An arginine on a short strand of the target meets both chains of this antibody Fv, with glutamates and aromatic rings gathered around it. The target is a berberine/berberine-like domain-containing protein from Enterobacterales. Every structure and every effect on binding here is computed, and none is measured.

Target sequence: MLTPLEILKENAEKPTGWRIDPRSPAGKSYLKYREWPVCDLKAKLQGLYDPNVFYTKHTLIKAVCSL

Starting Fv: VH: QVQLVQSGAEVKKPGSSVKVSCKASGGTVEDLGIGWVRQAPGQGLEWVGSVFPSYGVINYARKFQGRVTITADKSSNIAYMELTSLRFEDTAVYYCARSEYYLNIDTGNFTPIELDVWGQGTTVTVSS VL: QSALTQPPSASGSPGQSVTISCTGTYNDIGDNDAVSWYQQHAGKVPKLMIFEVSKRASGVPDRFSGSKSGNTASLTVSGLQAEDEADYYCSSARFSDSEIVFGGGTKLTVL

Modelled complex:
Amino acid sequence: MLTPLEILKENAEKPTGWRIDPRSPAGKSYLKYREWPVCDLKAKLQGLYDPNVFYTKHTLIKAVCSL
Amino acid sequence: QVQLVQSGAEVKKPGSSVKVSCKASGGTVEDLGIGWVRQAPGQGLEWVGSVFPSYGVINYARKFQGRVTITADKSSNIAYMELTSLRFEDTAVYYCARSEYYLNIDTGNFTPIELDVWGQGTTVTVSS
Amino acid sequence: QSALTQPPSASGSPGQSVTISCTGTYNDIGDNDAVSWYQQHAGKVPKLMIFEVSKRASGVPDRFSGSKSGNTASLTVSGLQAEDEADYYCSSARFSDSEIVFGGGTKLTVL
């Protein structure tokens, strides 16, 4: 499993053609954080991110889920 | 918008093989899930298998395991389904369709779930 | 023999409602959000109508609705119209085997 820093470095977009499986524990966490605004996701990361980089929301959610 | 156009009708003898093509437009086959469904005359729908090339995911229905091969060719933007050792009961219309997937982020497993864009179908007749 | 059981036929008069059932196991229906419904007119290709139990596919009128109770999924067609006459198939994702399974189909006749 990737660390929050590794996830932020990847900064991947969510690929098309699939949806998060809502039945799994990590899936439930992902779907919860999908409803959060970007500012709150960044606050939860507590400065681990580079403030000069535009991160996809998918990346921010994955990083938060990996804390 | 994604469209899927299939190859033309085939007449085959028992024991032979058929390879049906499914050309994508409005998207790249590498980034699509492509599922295959067949329908024998007067019968219901039967899932054969699927491929999600970007993730290296291939699934076959247990009934067809060992006789079916599903592939995608990125350069031509065509997906293929090959069925070998043909029998009379393999006579059917074979559809390709864009397949959505669930990703289980705990396990990394992909599971095909629904088929939302369908090709026009390819009739395969197995007769002697 | 289909993994999901549907009645072979159903009928209704224009303007009425009809419900088509799809019964499976706990794993295939009861604890499974990946349940879908397809419409197929005679001689035509199937069309996705409902996914995730109750979500309508793009362009599908709101008189088509999906629901689930226990191990039975249901497709309800309200305000029945002549063009609704078709075969209807349910499906679910079988997560243990990574397969899609279909019901046997229901022929809906508009009287």

Numbering is sequential along each chain. HC and LC mark the antibody's heavy and light chains, and unprefixed residues belong to the target. The arginine is R19. HC CDR-H3 runs along its strand, pairing backbone to backbone, then reaches the helix carrying A26 and Y30.

## HC 103 and 105

HC L103 packs on W18 and pairs with the backbone of R19 and D21, while HC I105 touches A26, G27 and Y30. Can you tell me whether HC L103->E with HC I105->L compromises binding?

It doesn't; predicted binding is far stronger, and this becomes the best design so far. The glutamate keeps the old contacts, adding a hydrogen bond to W18 and a salt bridge with K62. The leucine rests on I20, A26 and Y30. HC Y55 loses its hydrogen bond to W18, but better charge pairing and hydrophobic fit may together outweigh that.

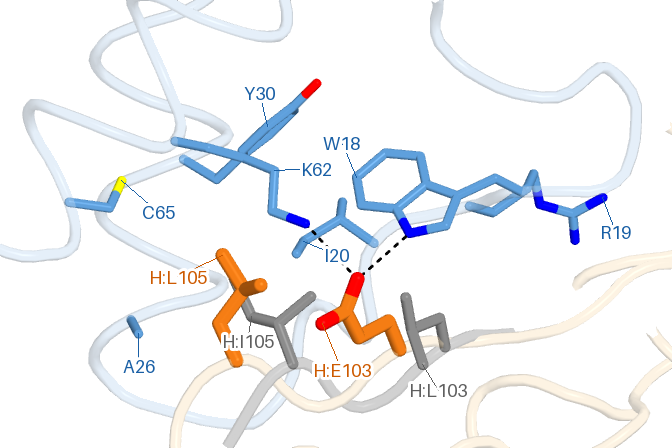
HC L103->E and HC I105->L near W18, I20, Y30 and K62, with old side chains gray, new ones orange and target residues blue. Only one of the repeated predictions is pictured each time, with dashes for its possible hydrogen bonds; the text follows the consensus of the predictions, so the two can differ.

## HC 105 and 113

HC L105 lies on I20, A26 and Y30, and HC I113 against R19. Honestly, is HC L105->N with HC I113->L bad news?

Yes, predicted binding suffers badly, and no reliable pose emerges. A polar amide probably suits that hydrophobic patch poorly, though either mutation could be responsible.

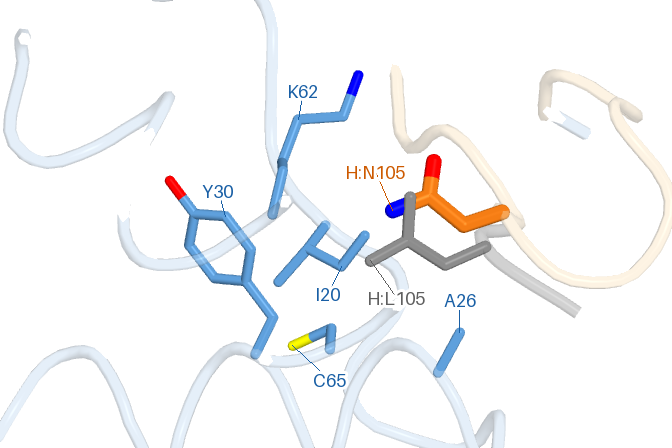
HC L105->N beside I20, A26 and Y30.

## HC 32 and 101

HC L32 grazes T16, and HC Y101 pairs with G17 and R19 through its backbone. Does HC L32->F with HC Y101->W bring stronger binding?

No; predicted binding matches the best design so far, which we keep. The tryptophan retains the pairing and adds packing on P15, G17 and W18, while the phenylalanine finds no lasting contact. Extra bulk seems to buy little here.

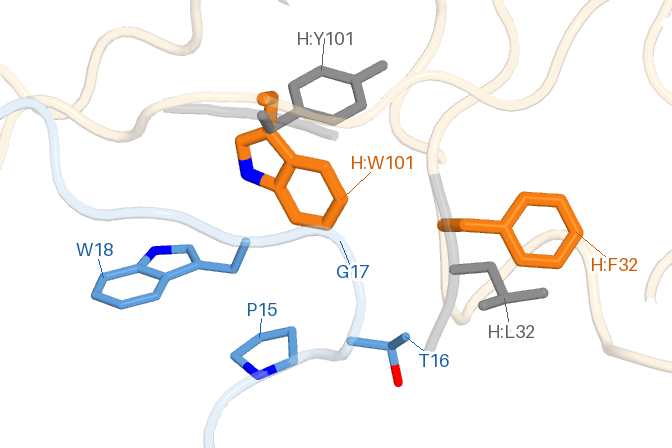
HC L32->F and HC Y101->W near P15, T16, G17 and W18.

## HC 102 and LC 31

HC Y102 spans R19, I20, D21 and P22, while LC D31 just brushes R23. Will HC Y102->I with LC D31->W let the antibody engage more strongly?

No, far less strongly in the prediction, with no dependable pose. Isoleucine may be unable to cover what a flat ring does, or tryptophan may crowd R23.

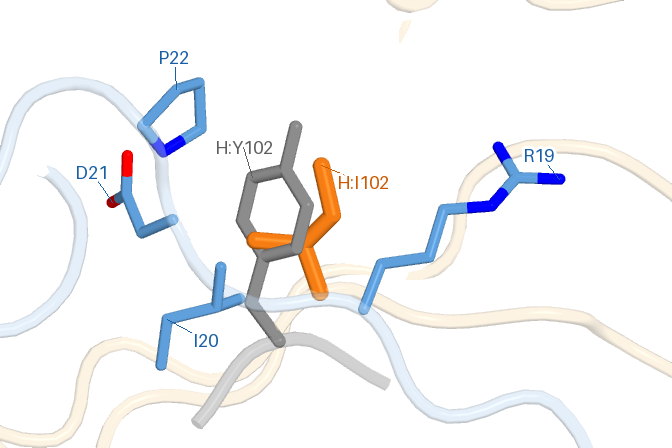
HC Y102->I beside R19, I20, D21 and P22.

## HC 52 and 114

HC F52 now has no stable target contact, and HC E114 forms a salt bridge with R19. Would you say HC F52->S with HC E114->D compromises binding?

No, modelled binding is intact, though no better, so neither is kept. The serine makes no steady contact either, and aspartate still reaches R19, suggesting that the shorter acid is enough.

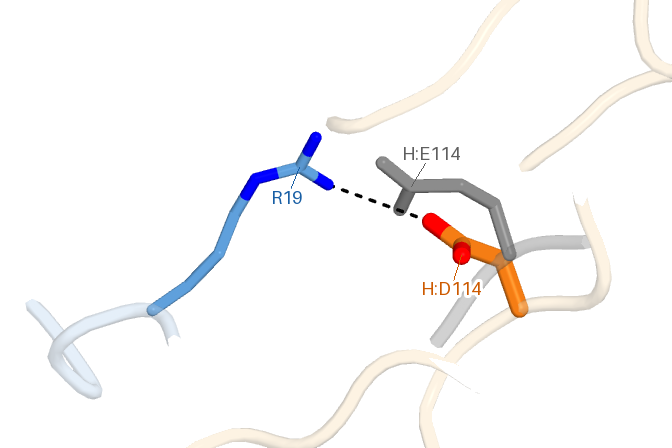
HC E114->D beside R19.

## HC 101

HC Y101 holds G17 and R19 by backbone hydrogen bonds. Is HC Y101->V bad news?

No, the prediction is neutral, and tyrosine stays. Valine makes the same bonds, so the main chain appears to do the essential work here.

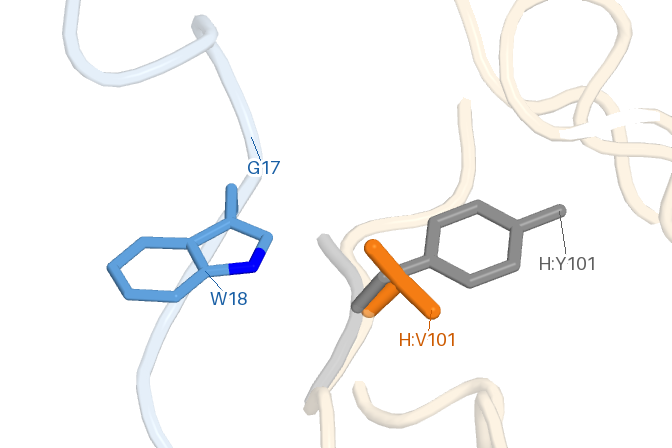
HC Y101->V near G17 and W18.

## HC 102 and 103

HC Y102 covers R19 through P22, and the HC E103 side chain bonds to W18 and K62. Does HC Y102->W with HC E103->Q bring stronger binding?

No, predicted binding weakens. Tryptophan covers the same residues. Glutamine keeps the backbone pairing and W18 packing but loses the W18 hydrogen bond and K62 salt bridge. The missing charge is a likely cause, though the larger ring may contribute.

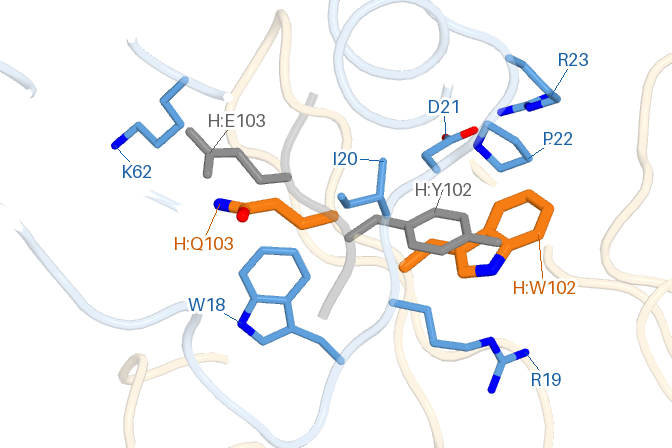
HC Y102->W and HC E103->Q near W18, R19, P22 and K62.

## HC 106 and LC 95

HC D106 hydrogen-bonds to S24 and the backbone of A26, while LC F95 leans on R23. Will HC D106->L with LC F95->L make the antibody engage more strongly?

No, predicted binding is much weaker, and the pose is uncertain. Aspartate suits the exposed backbone amides at the start of a helix, which leucine's side chain cannot satisfy. Losing the ring against R23 may also matter.

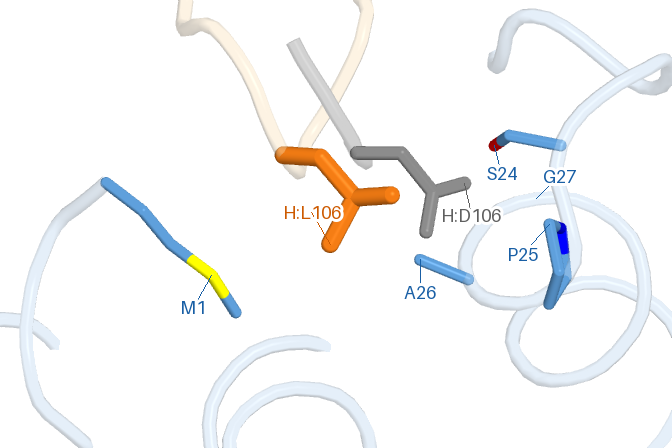
HC D106->L beside S24, P25, A26 and G27.

## HC 101 and 113

HC Y101 pairs with G17 and R19, and HC I113 packs on R19. Do you think HC Y101->D with HC I113->L compromises binding?

Yes, severely in the model, which finds no convincing pose. Aspartate tends to disfavor strands and might upset the pairing. But HC I113->L also appeared in an earlier mutant without a reliable pose, so it remains a suspect.

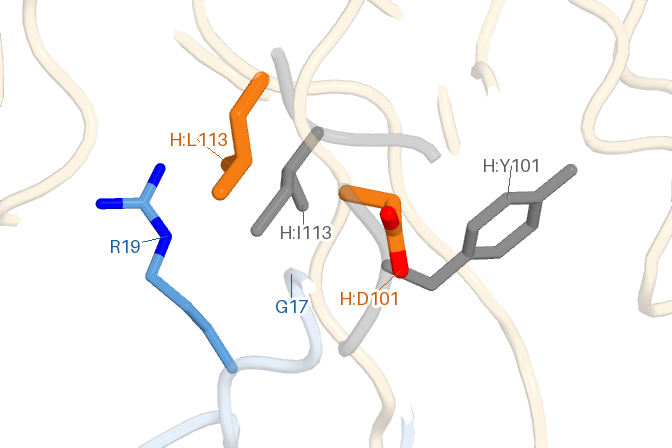
HC Y101->D and HC I113->L near G17 and R19.

## HC 105

HC L105 sits against I20, A26 and Y30. Frankly, is HC L105->T bad news?

Yes, predicted binding falls sharply. Threonine touches only I20, and neighboring HC D106 loses its packing on S24 and A26. This single mutation suggests that reaching the helix takes a larger hydrophobic side chain.

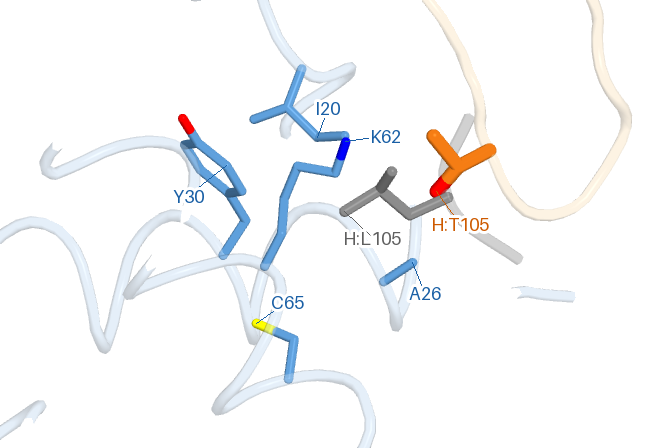
HC L105->T beside I20, A26 and Y30.

## HC 55

HC Y55, in CDR-H2, rests on P15. Does HC Y55->F bring stronger binding?

Yes, stronger binding is predicted, making this the best design so far. The ring stays on P15, while HC E100 loses its salt bridge with R19. The contacts don't explain the gain; perhaps a hydroxyl without a target partner was costly to bury.

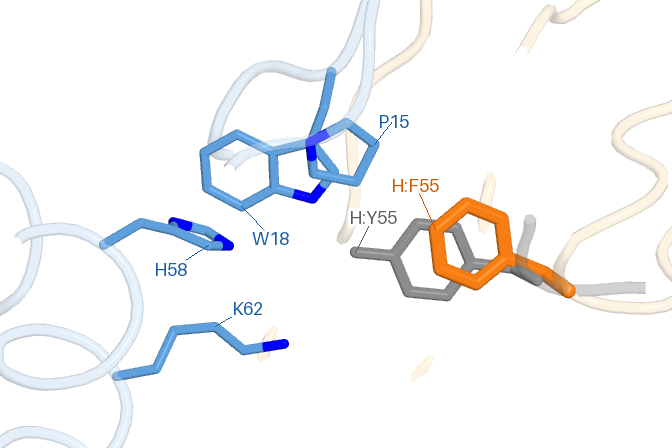
HC Y55->F near P15, W18, H58 and K62.

## HC 104 and 106

HC N104 touches D21, and HC D106 bonds to S24 and A26. Will HC N104->R with HC D106->A let the antibody engage more strongly?

No, far less strongly by prediction, without a trustworthy pose. Arginine could in principle pair with D21, but it may be too bulky, and alanine cannot replace the aspartate's hydrogen bonds.

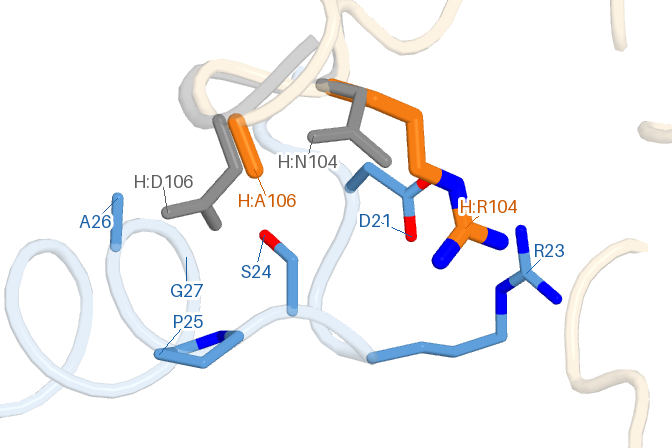
HC N104->R and HC D106->A near D21, S24 and A26, with the mutant laid onto the earlier design's pose.

## HC 101 and 105

Besides its backbone pairing, HC Y101 now packs on G17 and W18, while HC L105 meets I20, A26 and Y30. Can you say whether HC Y101->F with HC L105->T compromises binding?

Yes, predicted binding drops steeply. Phenylalanine keeps only the pairing, and threonine again reaches only I20. HC E103 loses K62, and HC D106 loses S24. Since threonine alone caused a large drop, it is the likelier cause.

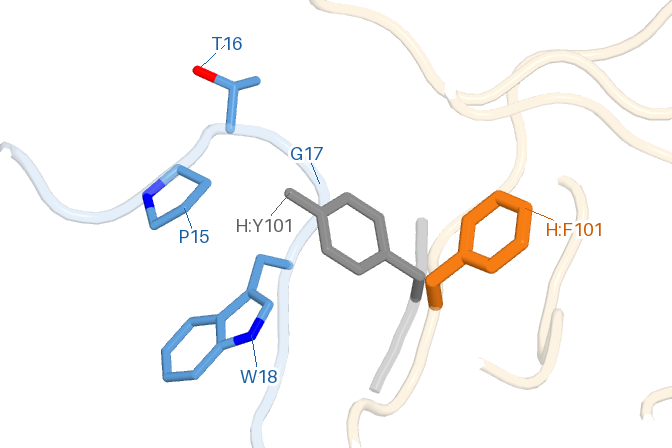
HC Y101->F near P15, G17 and W18.

## HC 106 and LC 31

HC D106 holds S24 and A26, and LC D31 lies at the edge of R23. Is HC D106->Q with LC D31->W bad news?

Yes, modelled binding suffers greatly, and no pose is convincing. Glutamine may be too long, and it lacks the charge that suits the start of a helix. However, LC D31->W has accompanied such a loss before.

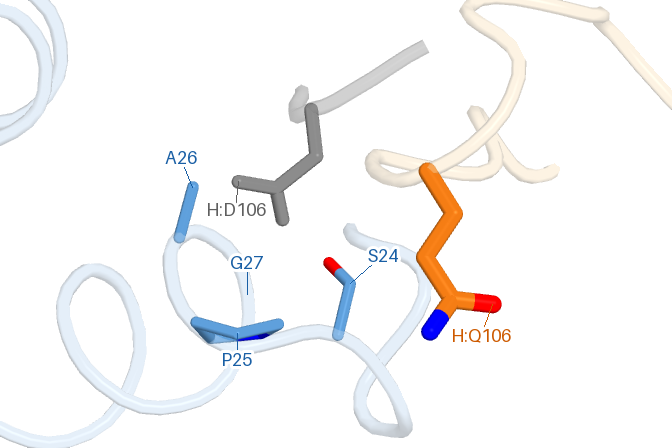
HC D106->Q near S24 and A26, with the mutant laid onto the earlier design's pose.

## HC 33 and 100

HC G33 has no steady target contact, and HC E100 touches G17. Does HC G33->A with HC E100->F bring stronger binding?

Yes, predicted binding strengthens, and both mutations enter the best design so far. Phenylalanine packs on G17 and R19. HC S54 gains P15, HC F55 gains W18, and LC D31 forms a salt bridge with R23. Alanine makes no lasting target contact but might steady CDR-H1.

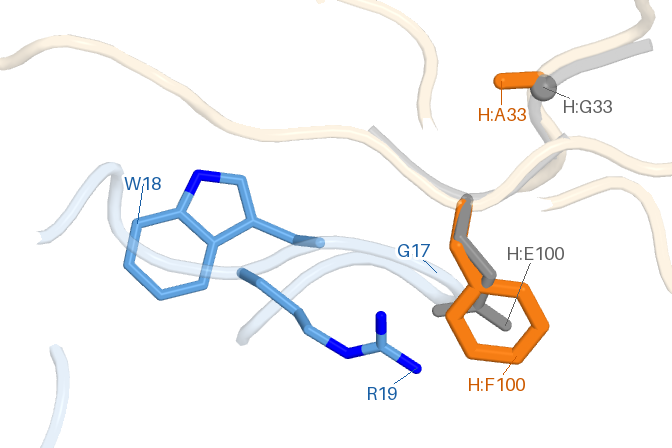
HC G33->A and HC E100->F near G17, W18 and R19.

## HC 100 and 113

HC F100 packs on G17 and R19, and HC I113 on R19. Will HC F100->E with HC I113->A let the antibody engage more strongly?

No, about as strongly in the prediction, so neither is kept. Glutamate covers both target residues, while alanine hardly reaches R19. The ring thus seems dispensable, hinting that HC A33 contributed to the previous gain.

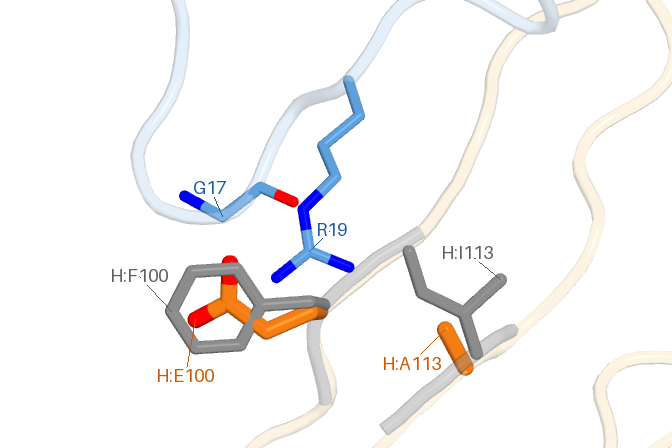
HC F100->E and HC I113->A near G17 and R19.

## The resulting design

The best design overall carries HC G33->A, HC Y55->F, HC E100->F, HC L103->E and HC I105->L. It is predicted to bind far better than the start, with moderate confidence in its interface.

Final Fv: VH: QVQLVQSGAEVKKPGSSVKVSCKASGGTVEDLAIGWVRQAPGQGLEWVGSVFPSFGVINYARKFQGRVTITADKSSNIAYMELTSLRFEDTAVYYCARSFYYENLDTGNFTPIELDVWGQGTTVTVSS VL: QSALTQPPSASGSPGQSVTISCTGTYNDIGDNDAVSWYQQHAGKVPKLMIFEVSKRASGVPDRFSGSKSGNTASLTVSGLQAEDEADYYCSSARFSDSEIVFGGGTKLTVL

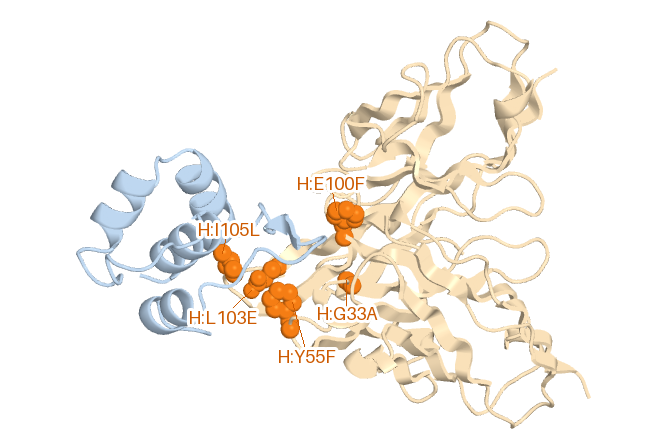
The whole final complex, with the target pale blue, the antibody pale orange and side chains that differ from the start as orange spheres.

What does this target want? The predictions favor backbone pairing from HC 101 and HC 103 to G17, R19 and D21. They favor an acid at HC 103 for W18 and K62, leucine at HC 105 for I20, A26 and Y30, and phenylalanine at HC 55 against P15. R19 keeps acidic partners at HC 114 and LC 52, and HC 101 tolerates tyrosine, tryptophan or valine.

They also favor retaining tyrosine at HC 102 and aspartate at HC 106, although these were only changed alongside other mutations. The clearest thing to avoid is a small polar side chain at HC 105. Aspartate at HC 101, leucine at HC 113 and tryptophan at LC 31 also deserve caution, though none was tested alone.